# Reading an antibody interface on L-dopachrome isomerase

The starting design is an antibody Fv whose heavy and light chains sit across helices and loops of L-dopachrome isomerase from Alphaproteobacteria.

Target: MPYLTVYTNVEAEDMTRLSELAAELTAKVLHKPVSYVVTNFIYNEAMAFGGKAQNKGALVELKSIGLGDKDKFVAEITAFLSEKLQISNTQNIAIALTDAPAPYTACAGRTFG

Starting design: VH: QVQLVQSGAEVKKPGSSVKVSCKSSGGSIDKYAVSWVRQAPGQGLDWMGGIMHMLGYTAYAQKFQGRVTISADIFSNTAYMELNSLTSEDTAVYFCAREGDLAPPVPLAVWGQGTTVTVSS VL: QSALTQPPAVSGTPGQRVTISCSGSDSIDGDILFNWYQQFPGTAPKLLIYSNNKRPSVVPDRFSGSKSGTSASLAISGLQSEDEAEYYCAAFDYLKNVWVFGGGTQLTVL

Structure prediction before any mutation:
């Protein structure tokens, strides 16, 4: 189960649509059914990048049982957010990846391990 | 170590239904995707559908939508495929297949032995 | 008709290298991953290659896979008489959650 969270101080027109598009991108790169992907886009004005709140950016967290081609995911999510959120300085798109063990990943009230 | 053992061969009349079972030993069927694939005599592999029981997800190939029901019983560790309104074109060997235990899991990696279903009058 | 097209037959001689192609139709995503399966008559398919080019440890290293765009290729080097079988490519549609199989290729070892 891939779990993707995107925090951003960019106020997008349709965050719900972005969450769906990001789920498709995550499914494509991880080669998992899109129905397995949980995405969460969060607007938060109280974010700083390079220590400055006026800098527009995003913080991305992906937890998944297996990360696939992690470098491809990083490149594709960065390009996606740069385009959709109009973040030209990709230094302000920070990504944390976690290869989660199945016993510590859960859905439907049960672990995968 | 995971083994899938399917129910025995069946002979059915047109218009009837068949329910094929796929029992897993040495591993769970509810935490992995289980697919059903059929093969008519002299033909290729034809994916029918699959289930991820833990998440409550099922998927069916469009050509079987409405005629096939895929389910699982976690108590007996058994997956089922039921095909209704049988015709002679449904004569085939029916396979179940589960994701393997590789990291990450590999789809359609572990296969049952197949169940021959013959539809004739 | 399958979205994945394979030649119906390929032949080779012992020791030769043969390839089996798998061509995706316009509906196949260029980022999709391919699996390959070997099937002997009267038996279940066996996974040979997953994720385009990865091989389970039980599969000999003379089997290899590659991908170019929407097309995939299975290569068998050092061909042996025991390799005479049917070979299938398969791809997963992660948006529709469905598997697609190619039509199969009969390999004959002469």
């Amino acid at each position: 189960m891939p779990y993707l969270t995107v925090y951003t101080n960019v106020e997008a027109e349709d965050m719900t649509r972005l969450s769906e598009l990001a789920a498709e991108l995550t499914a494509k790169v991880l080669h998992k059914p899109v129905s397995y992907v949980v995405t969460n886009f969060i607007y938060n004005e109280a974010m700083a990048f390079g220590g400055k709140a006026q800098n527009k950016g995003a913080l991305v967290e992906l937890k998944s049982i297996g990360l696939g081609d992690k470098d491809k995911f990083v490149a594709e999510i960065t390009a996606f957010l740069s385009e959709k959120l109009q973040i030209s300085n990709t230094q302000n798109i920070a990504i944390a990846l976690t290869d989660a063990p199945a016993p510590y990943t859960a859905c439907a009230g049960r672990t995968f391990g | 170590q995971v083994q899938l053992v399917q129910s025995g061969a069946e002979v059915k009349k047109p218009g009837s239904s068949v329910k094929v079972s796929c029992k897993s030993s040495g591993g769970s069927i509810d935490k992995y995707a289980v697919s059903w694939v059929r093969q008519a005599p002299g033909q290729g592999l034809d994916w029918m559908g699959g289930i991820m029981h833990m998440l409550g997800y099922t998927a069916y190939a469009q050509k079987f939508q409405g005629r096939v029901t895929i389910s699982a019983d976690i108590f007996s560790n058994t997956a089922y495929m039921e095909l209704n309104s049988l015709t002679s074109e449904d004569t085939a060997v029916y396979f179940c297949a589960r994701e393997g235990d590789l990291a990450p899991p590999v789809p359609l990696a572990v296969w049952g032995q197949g169940t021959t279903v013959t539809v004739s009058s | 008709q399958s979205a994945l097209t394979q030649p119906p037959a390929v032949s080779g001689t012992p020791g030769q290298r043969v390839t089996i192609s798998c061509s995706g139709s316009d509906s196949i995503d260029g980022d999709i991953l391919f699996n390959w399966y070997q099937q002997f008559p009267g038996t279940a398919p066996k996974l040979l290659i997953y994720s385009n080019n990865k091989r389970p440890s039980v599969v000999p290293d003379r089997f290899s896979g590659s991908k170019s765009g929407t097309s995939a290729s299975l290569a068998i080097s050092g061909l042996q008489s025991e390799d005479e079988a049917e070979y299938y490519c398969a791809a997963f549609d992660y948006l529709k959650n469905v598997w697609v199989f190619g039509g199969g290729t009969q390999l004959t070892v002469l």

Numbering is sequential along each chain. Antibody residues are marked heavy or light; unmarked residues belong to the target. The heavy chain covers Tyr36 and the tail around Arg110 and Phe112, while the light chain follows the stretch from Glu24 to Ser35.

Each candidate is compared with the parent sequence, the best design so far. All structures and binding effects are computed estimates that await experimental testing.

## Light Ile32Tyr/Phe92Tyr

Light Ile32 has no steady target contact, and light Phe92 rests on Pro33. What do two tyrosines offer?

Prediction: Computed binding is about level, so the parent sequence stays. Light Tyr92 still meets Pro33, and light Tyr32 finds no steady partner.

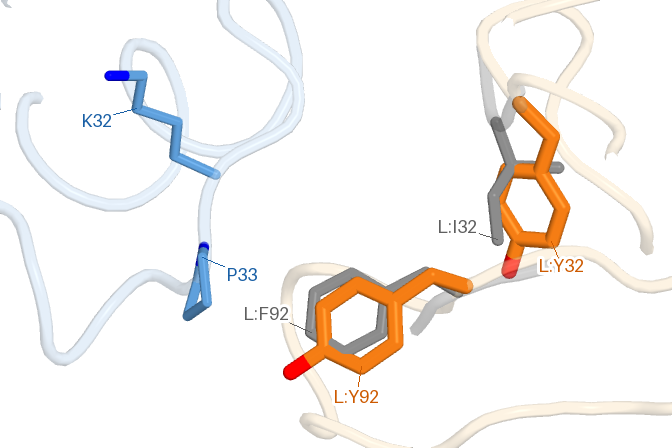
Light Ile32Tyr/Phe92Tyr with target Lys32 and Pro33; old side chains are gray, new ones orange and target residues blue. In every panel, a dashed line is a polar contact in that particular model; a bond that most other predictions lack is treated as absent in the text.

## Heavy Met52Ser/light Asn97Phe

Heavy Met52 lies against Tyr36; light Asn97 touches Pro33 and hydrogen-bonds to Ser35. Can serine and phenylalanine stand in?

Prediction: The candidate is expected to be a far weaker binder. No reliable pose emerges, so lost packing and hydrogen bonding are only possible causes.

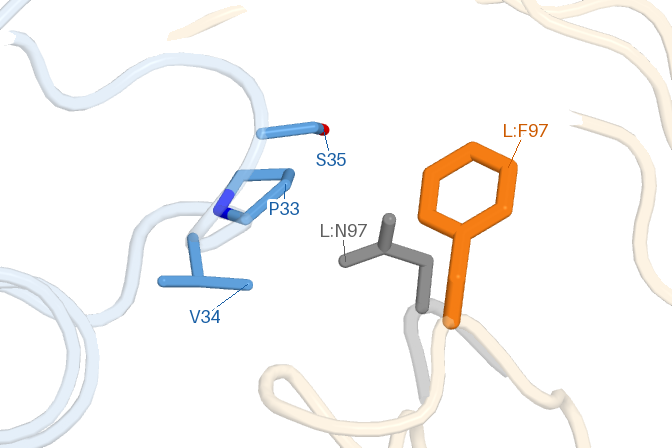
Light Asn97Phe with target Pro33, Val34 and Ser35.

## Light Tyr94Met/Asn97Glu

Light Tyr94 touches Ala27 and Lys28 and shares a backbone hydrogen bond with Val34. What if it becomes methionine while light Asn97, the partner of Ser35, becomes glutamate?

Prediction: Computed binding goes up sharply, and both changes are kept. Light Met94 adds His31 and Lys32 contacts. Light Glu97 bonds to Ser35 and the backbones of Val34 and Ser35, plausibly because carboxylates accept hydrogen bonds well. Either change could drive the gain.

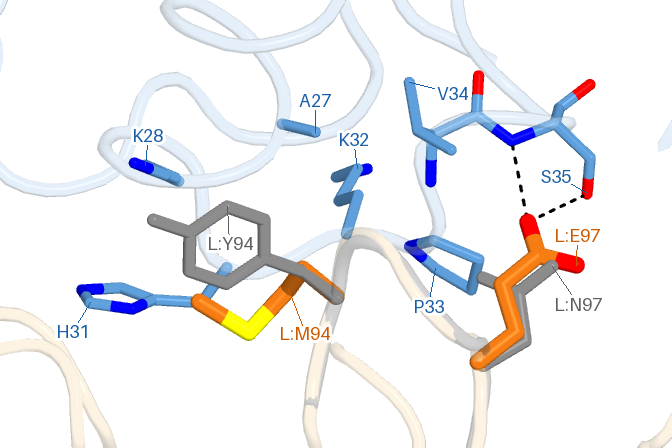
Light Tyr94Met/Asn97Glu with target Ala27, Lys28 and His31 through Ser35.

## Heavy Tyr57Val/light Met94Tyr

Heavy Tyr57 contacts Ser35 and Tyr36; light Met94 spans Ala27, Lys28, His31 and Lys32. What follows from removing one ring and restoring another?

Prediction: The candidate roughly ties in silico and is set aside. Heavy Val57 only touches Ser35, and light Tyr94 misses Lys28, suggesting the lost contacts are dispensable or offset.

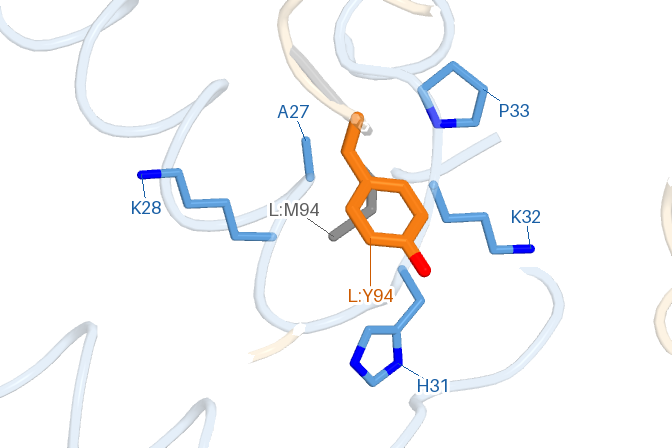
Light Met94Tyr with target Ala27, Lys28, His31 and Lys32.

## Heavy Pro104Asn/light Met94Tyr

Heavy Pro104 lacks a steady contact. What if it changes as tyrosine replaces light Met94 beside His31 and Lys32?

Prediction: This candidate outperforms in silico and becomes the parent sequence. Light Tyr94 keeps both neighbors, and heavy Asn104 gains none. However, heavy Glu99 now hydrogen-bonds to Tyr36, and heavy Leu102 reaches Lys32 and Ile65. Removing a rigid proline may let their loop settle differently.

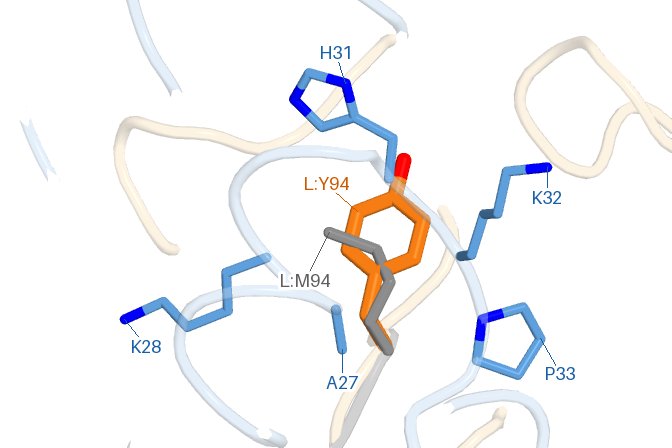
Light Met94Tyr with target Ala27, Lys28 and His31 through Pro33.

## Heavy Ala33Met/light Phe92Leu

Heavy Ala33 grazes Tyr36, and light Phe92 covers Pro33. How does enlarging one and shrinking the other play out?

Prediction: The pair is expected to help and carries forward. Heavy Met33 still only grazes Tyr36, and light Leu92 leaves Pro33. The benefit may be indirect, since heavy Glu99 and heavy Pro105 now press against Tyr36.

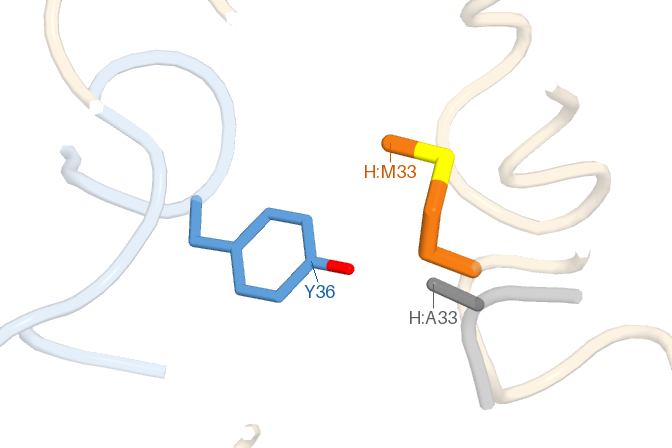
Heavy Ala33Met with target Tyr36.

## Heavy Asp30Ile/Glu99Lys

Heavy Asp30 forms a salt bridge with Arg110, and heavy Glu99 bonds to Tyr36. Are these acids replaceable?

Prediction: Computed binding goes down steeply. The pose is uncertain, but isoleucine cannot form a salt bridge and charged lysine cannot accept a hydrogen bond, which may explain the drop.

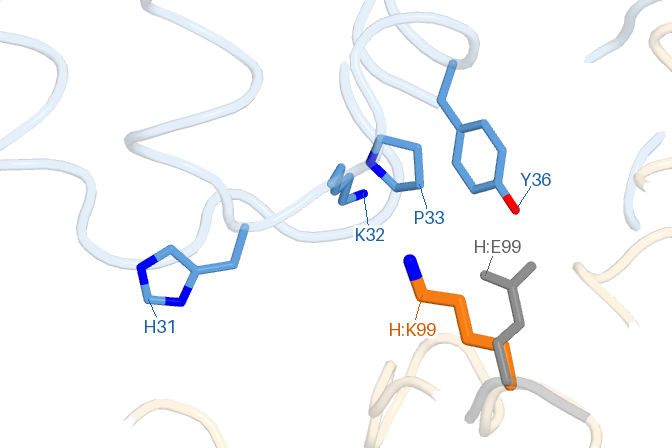
Heavy Glu99Lys, overlaid on the parent sequence's pose, with target Lys32 and Tyr36.

## Heavy Ala103Met/light Ser51His

Heavy Ala103 touches Ile65, and light Ser51 hydrogen-bonds to His31. Does extra bulk matter here?

Prediction: Little difference is expected, and neither change is kept. Heavy Met103 adds Gly66, while light His51 trades the hydrogen bond for packing, so the effects may cancel.

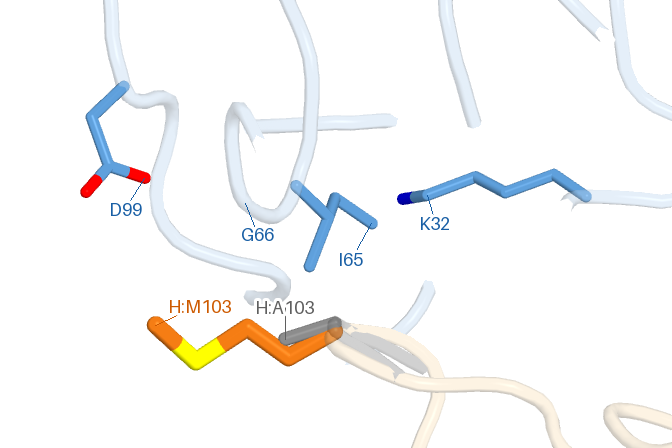
Heavy Ala103Met with target Ile65 and Gly66.

## Heavy Lys31Met/light Glu97Met

Heavy Lys31 bonds to the backbones of Thr111 and Gly113, and light Glu97 to Ser35. Would methionines serve?

Prediction: A weaker binder is expected. The methionines retain packing on Phe112 and Pro33, respectively, but lose those hydrogen bonds, suggesting that at least one polar tip matters.

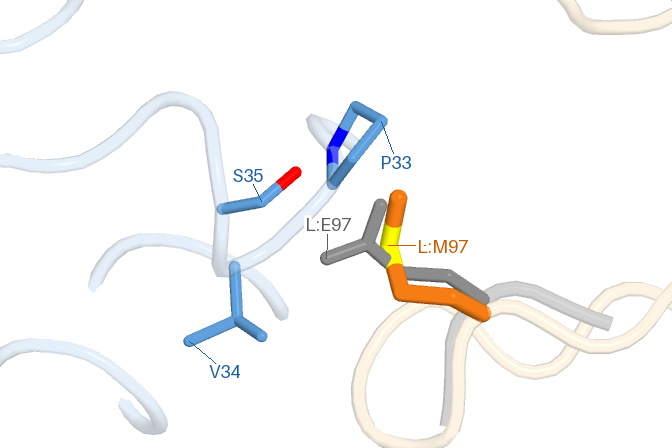
Light Glu97Met with target Pro33, Val34 and Ser35.

## Heavy Tyr57Trp/light Tyr94Pro

Heavy Tyr57 leans on Ser35, and light Tyr94 lies along His31, Lys32 and Pro33. How do different rings fare?

Prediction: The candidate underperforms badly in silico. Heavy Trp57 gains contacts, but light Pro94 meets Ala27 and Lys28 instead, while keeping the Val34 backbone bond. Heavy Glu99 loses Tyr36 and heavy Leu102 loses Lys32, so the cost may lie in a wider shift.

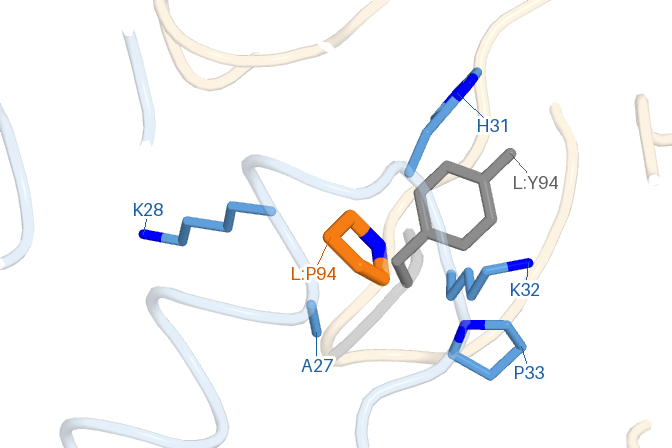
Light Tyr94Pro with target Ala27, Lys28 and His31 through Pro33.

## Heavy Leu55Trp/light Tyr94Asp

Heavy Leu55 nestles among Met1, Tyr36 and Cys107, and light Tyr94 covers His31 through Pro33. Do tryptophan and aspartate suit these places?

Prediction: These changes are expected to hurt greatly. Without a dependable pose, crowding by tryptophan and lost aromatic packing remain guesses.

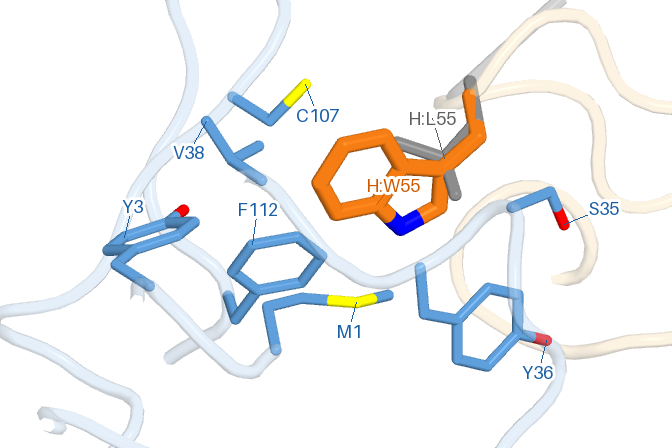
Heavy Leu55Trp with target Met1, Tyr36 and Cys107.

## Heavy Asp30Tyr/light Tyr94Phe

Heavy Asp30 pairs with Arg110, and light Tyr94 rests on His31 through Pro33. How much do the charge and the hydroxyl contribute?

Prediction: Computed binding holds about steady, and the parent sequence remains. Light Phe94 preserves the contacts, so the hydroxyl seems optional. Heavy Tyr30 lies against Arg110, perhaps compensating for the salt bridge.

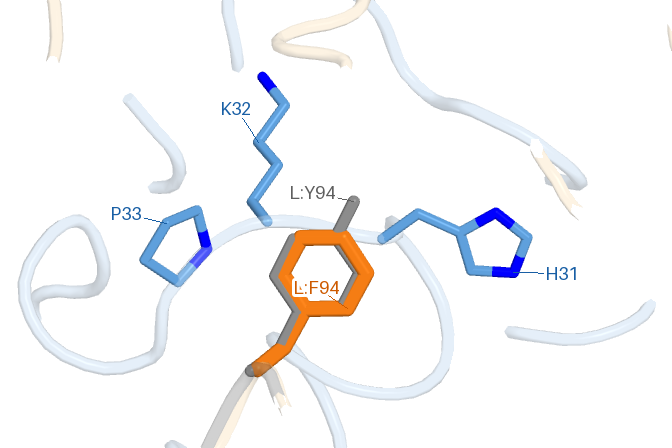
Light Tyr94Phe with target His31, Lys32 and Pro33.

## Heavy Leu102Phe/light Asp31Thr

Heavy Leu102 touches Ile65 and Phe112, and light Asp31 forms a salt bridge with Lys28. What do phenylalanine and threonine bring?

Prediction: Computed binding goes down. Heavy Phe102 keeps the same partners, but light Thr31 scarcely reaches Lys28, and heavy Lys31 loses Phe112 and Gly113. The missing charge pair or a disturbed tail could be responsible.

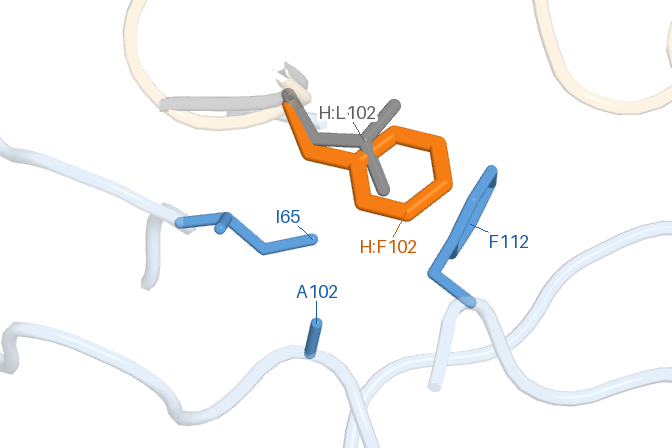
Heavy Leu102Phe with target Ile65 and Phe112.

## Heavy Met52Asn/light Tyr94Phe

Heavy Met52 sits against Tyr36, and light Tyr94 against His31 through Pro33. What if the first becomes more polar and the second less?

Prediction: Comparable binding is expected, so the parent sequence stands. Light Phe94 again keeps the contacts, and heavy Asn52 hydrogen-bonds to Tyr36, apparently a fair exchange for packing.

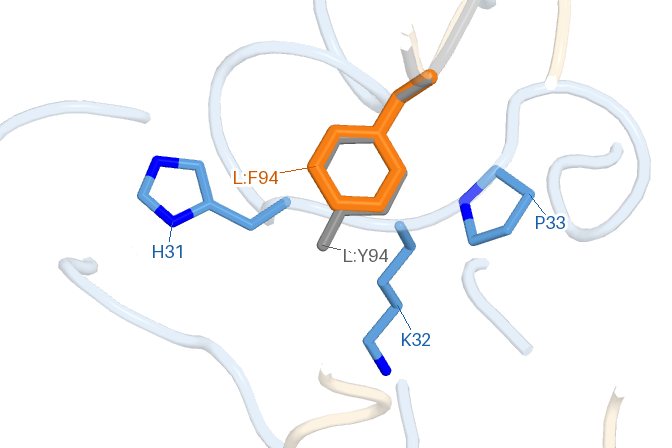
Light Tyr94Phe beside target His31 through Pro33.

## Heavy Glu99Ile/Pro105Glu

Heavy Glu99 bonds to Tyr36, and heavy Pro105 touches Lys32 and Tyr36. Can the acid move along the loop?

Prediction: In silico, the candidate underperforms by a wide margin. Heavy Glu105 gains a salt bridge with Lys32, but neither new residue holds Tyr36, which probably outweighs that gain.

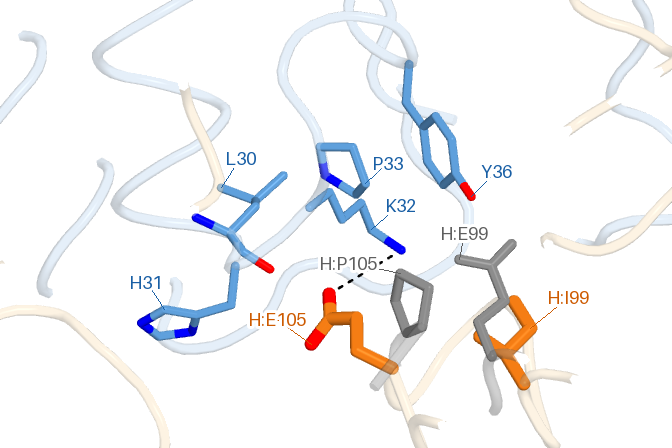
Heavy Glu99Ile/Pro105Glu with target Lys32 and Tyr36.

## Heavy Asp30Glu/Lys31Asp

Heavy Asp30 pairs with Arg110, while heavy Lys31 bonds to the tail's backbone. How do two acids fare near that arginine?

Prediction: The pair is expected to hurt. Heavy Glu30 keeps the salt bridge, and heavy Asp31 retains Phe112 and Gly113 but loses Thr111. A long hydrogen-bond donor may suit this backbone better.

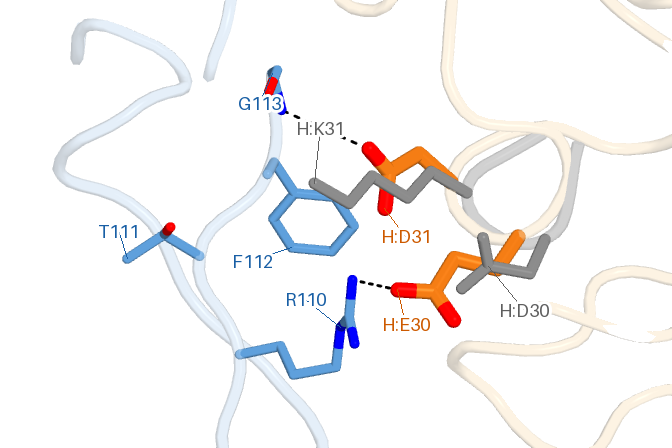
Heavy Asp30Glu/Lys31Asp with target Arg110 through Gly113.

## Heavy Tyr32His/Tyr57Val

Heavy Tyr32 has no steady partner, and heavy Tyr57 rests on Ser35. What happens when both shrink?

Prediction: The candidate is expected to be a stronger binder and is adopted. Heavy His32 and heavy Val57 merely brush Tyr36 and Ser35, respectively, which explains little. Elsewhere, heavy Leu102 gains Met1 and light Glu97 bonds to the Val34 backbone, hinting at better seating.

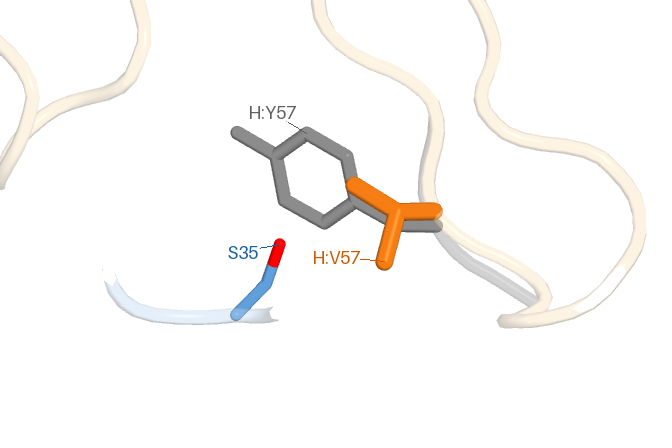
Heavy Tyr57Val with target Ser35.

## What this target wants

The best design overall carries heavy Tyr32His/Ala33Met/Tyr57Val/Pro104Asn and light Phe92Leu/Asn97Glu, and it far outperforms the start in silico, with a confidently modelled interface.

Final design: VH: QVQLVQSGAEVKKPGSSVKVSCKSSGGSIDKHMVSWVRQAPGQGLDWMGGIMHMLGVTAYAQKFQGRVTISADIFSNTAYMELNSLTSEDTAVYFCAREGDLANPVPLAVWGQGTTVTVSS VL: QSALTQPPAVSGTPGQRVTISCSGSDSIDGDILFNWYQQFPGTAPKLLIYSNNKRPSVVPDRFSGSKSGTSASLAISGLQSEDEAEYYCAALDYLKEVWVFGGGTQLTVL

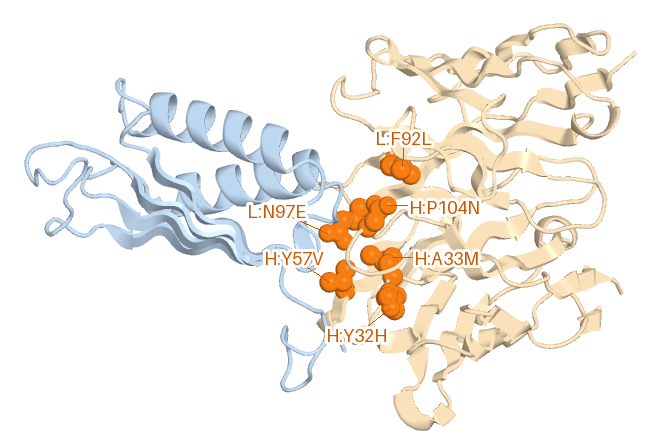
The final complex, with the target pale blue, the antibody pale orange and side chains that differ from the start as orange spheres.

The predictions favor surrounding Tyr36 with a hydrogen-bond acceptor at heavy 99 and nonpolar packing from heavy Leu55 and heavy Pro105, with heavy Leu102 against Ile65 and Phe112. They also favor glutamate at light 97 for Ser35, lysine at heavy 31 for the tail's backbone, and an acid at light 31 for Lys28. Light 94 appears to need a sizeable packing group: tyrosine, phenylalanine or methionine.

Because the changes come in pairs, individual blame is uncertain. Still, the predictions argue against hydrophobic residues at light 97, proline or aspartate at light 94, tryptophan at heavy 55, and giving up heavy Lys31 or heavy Glu99.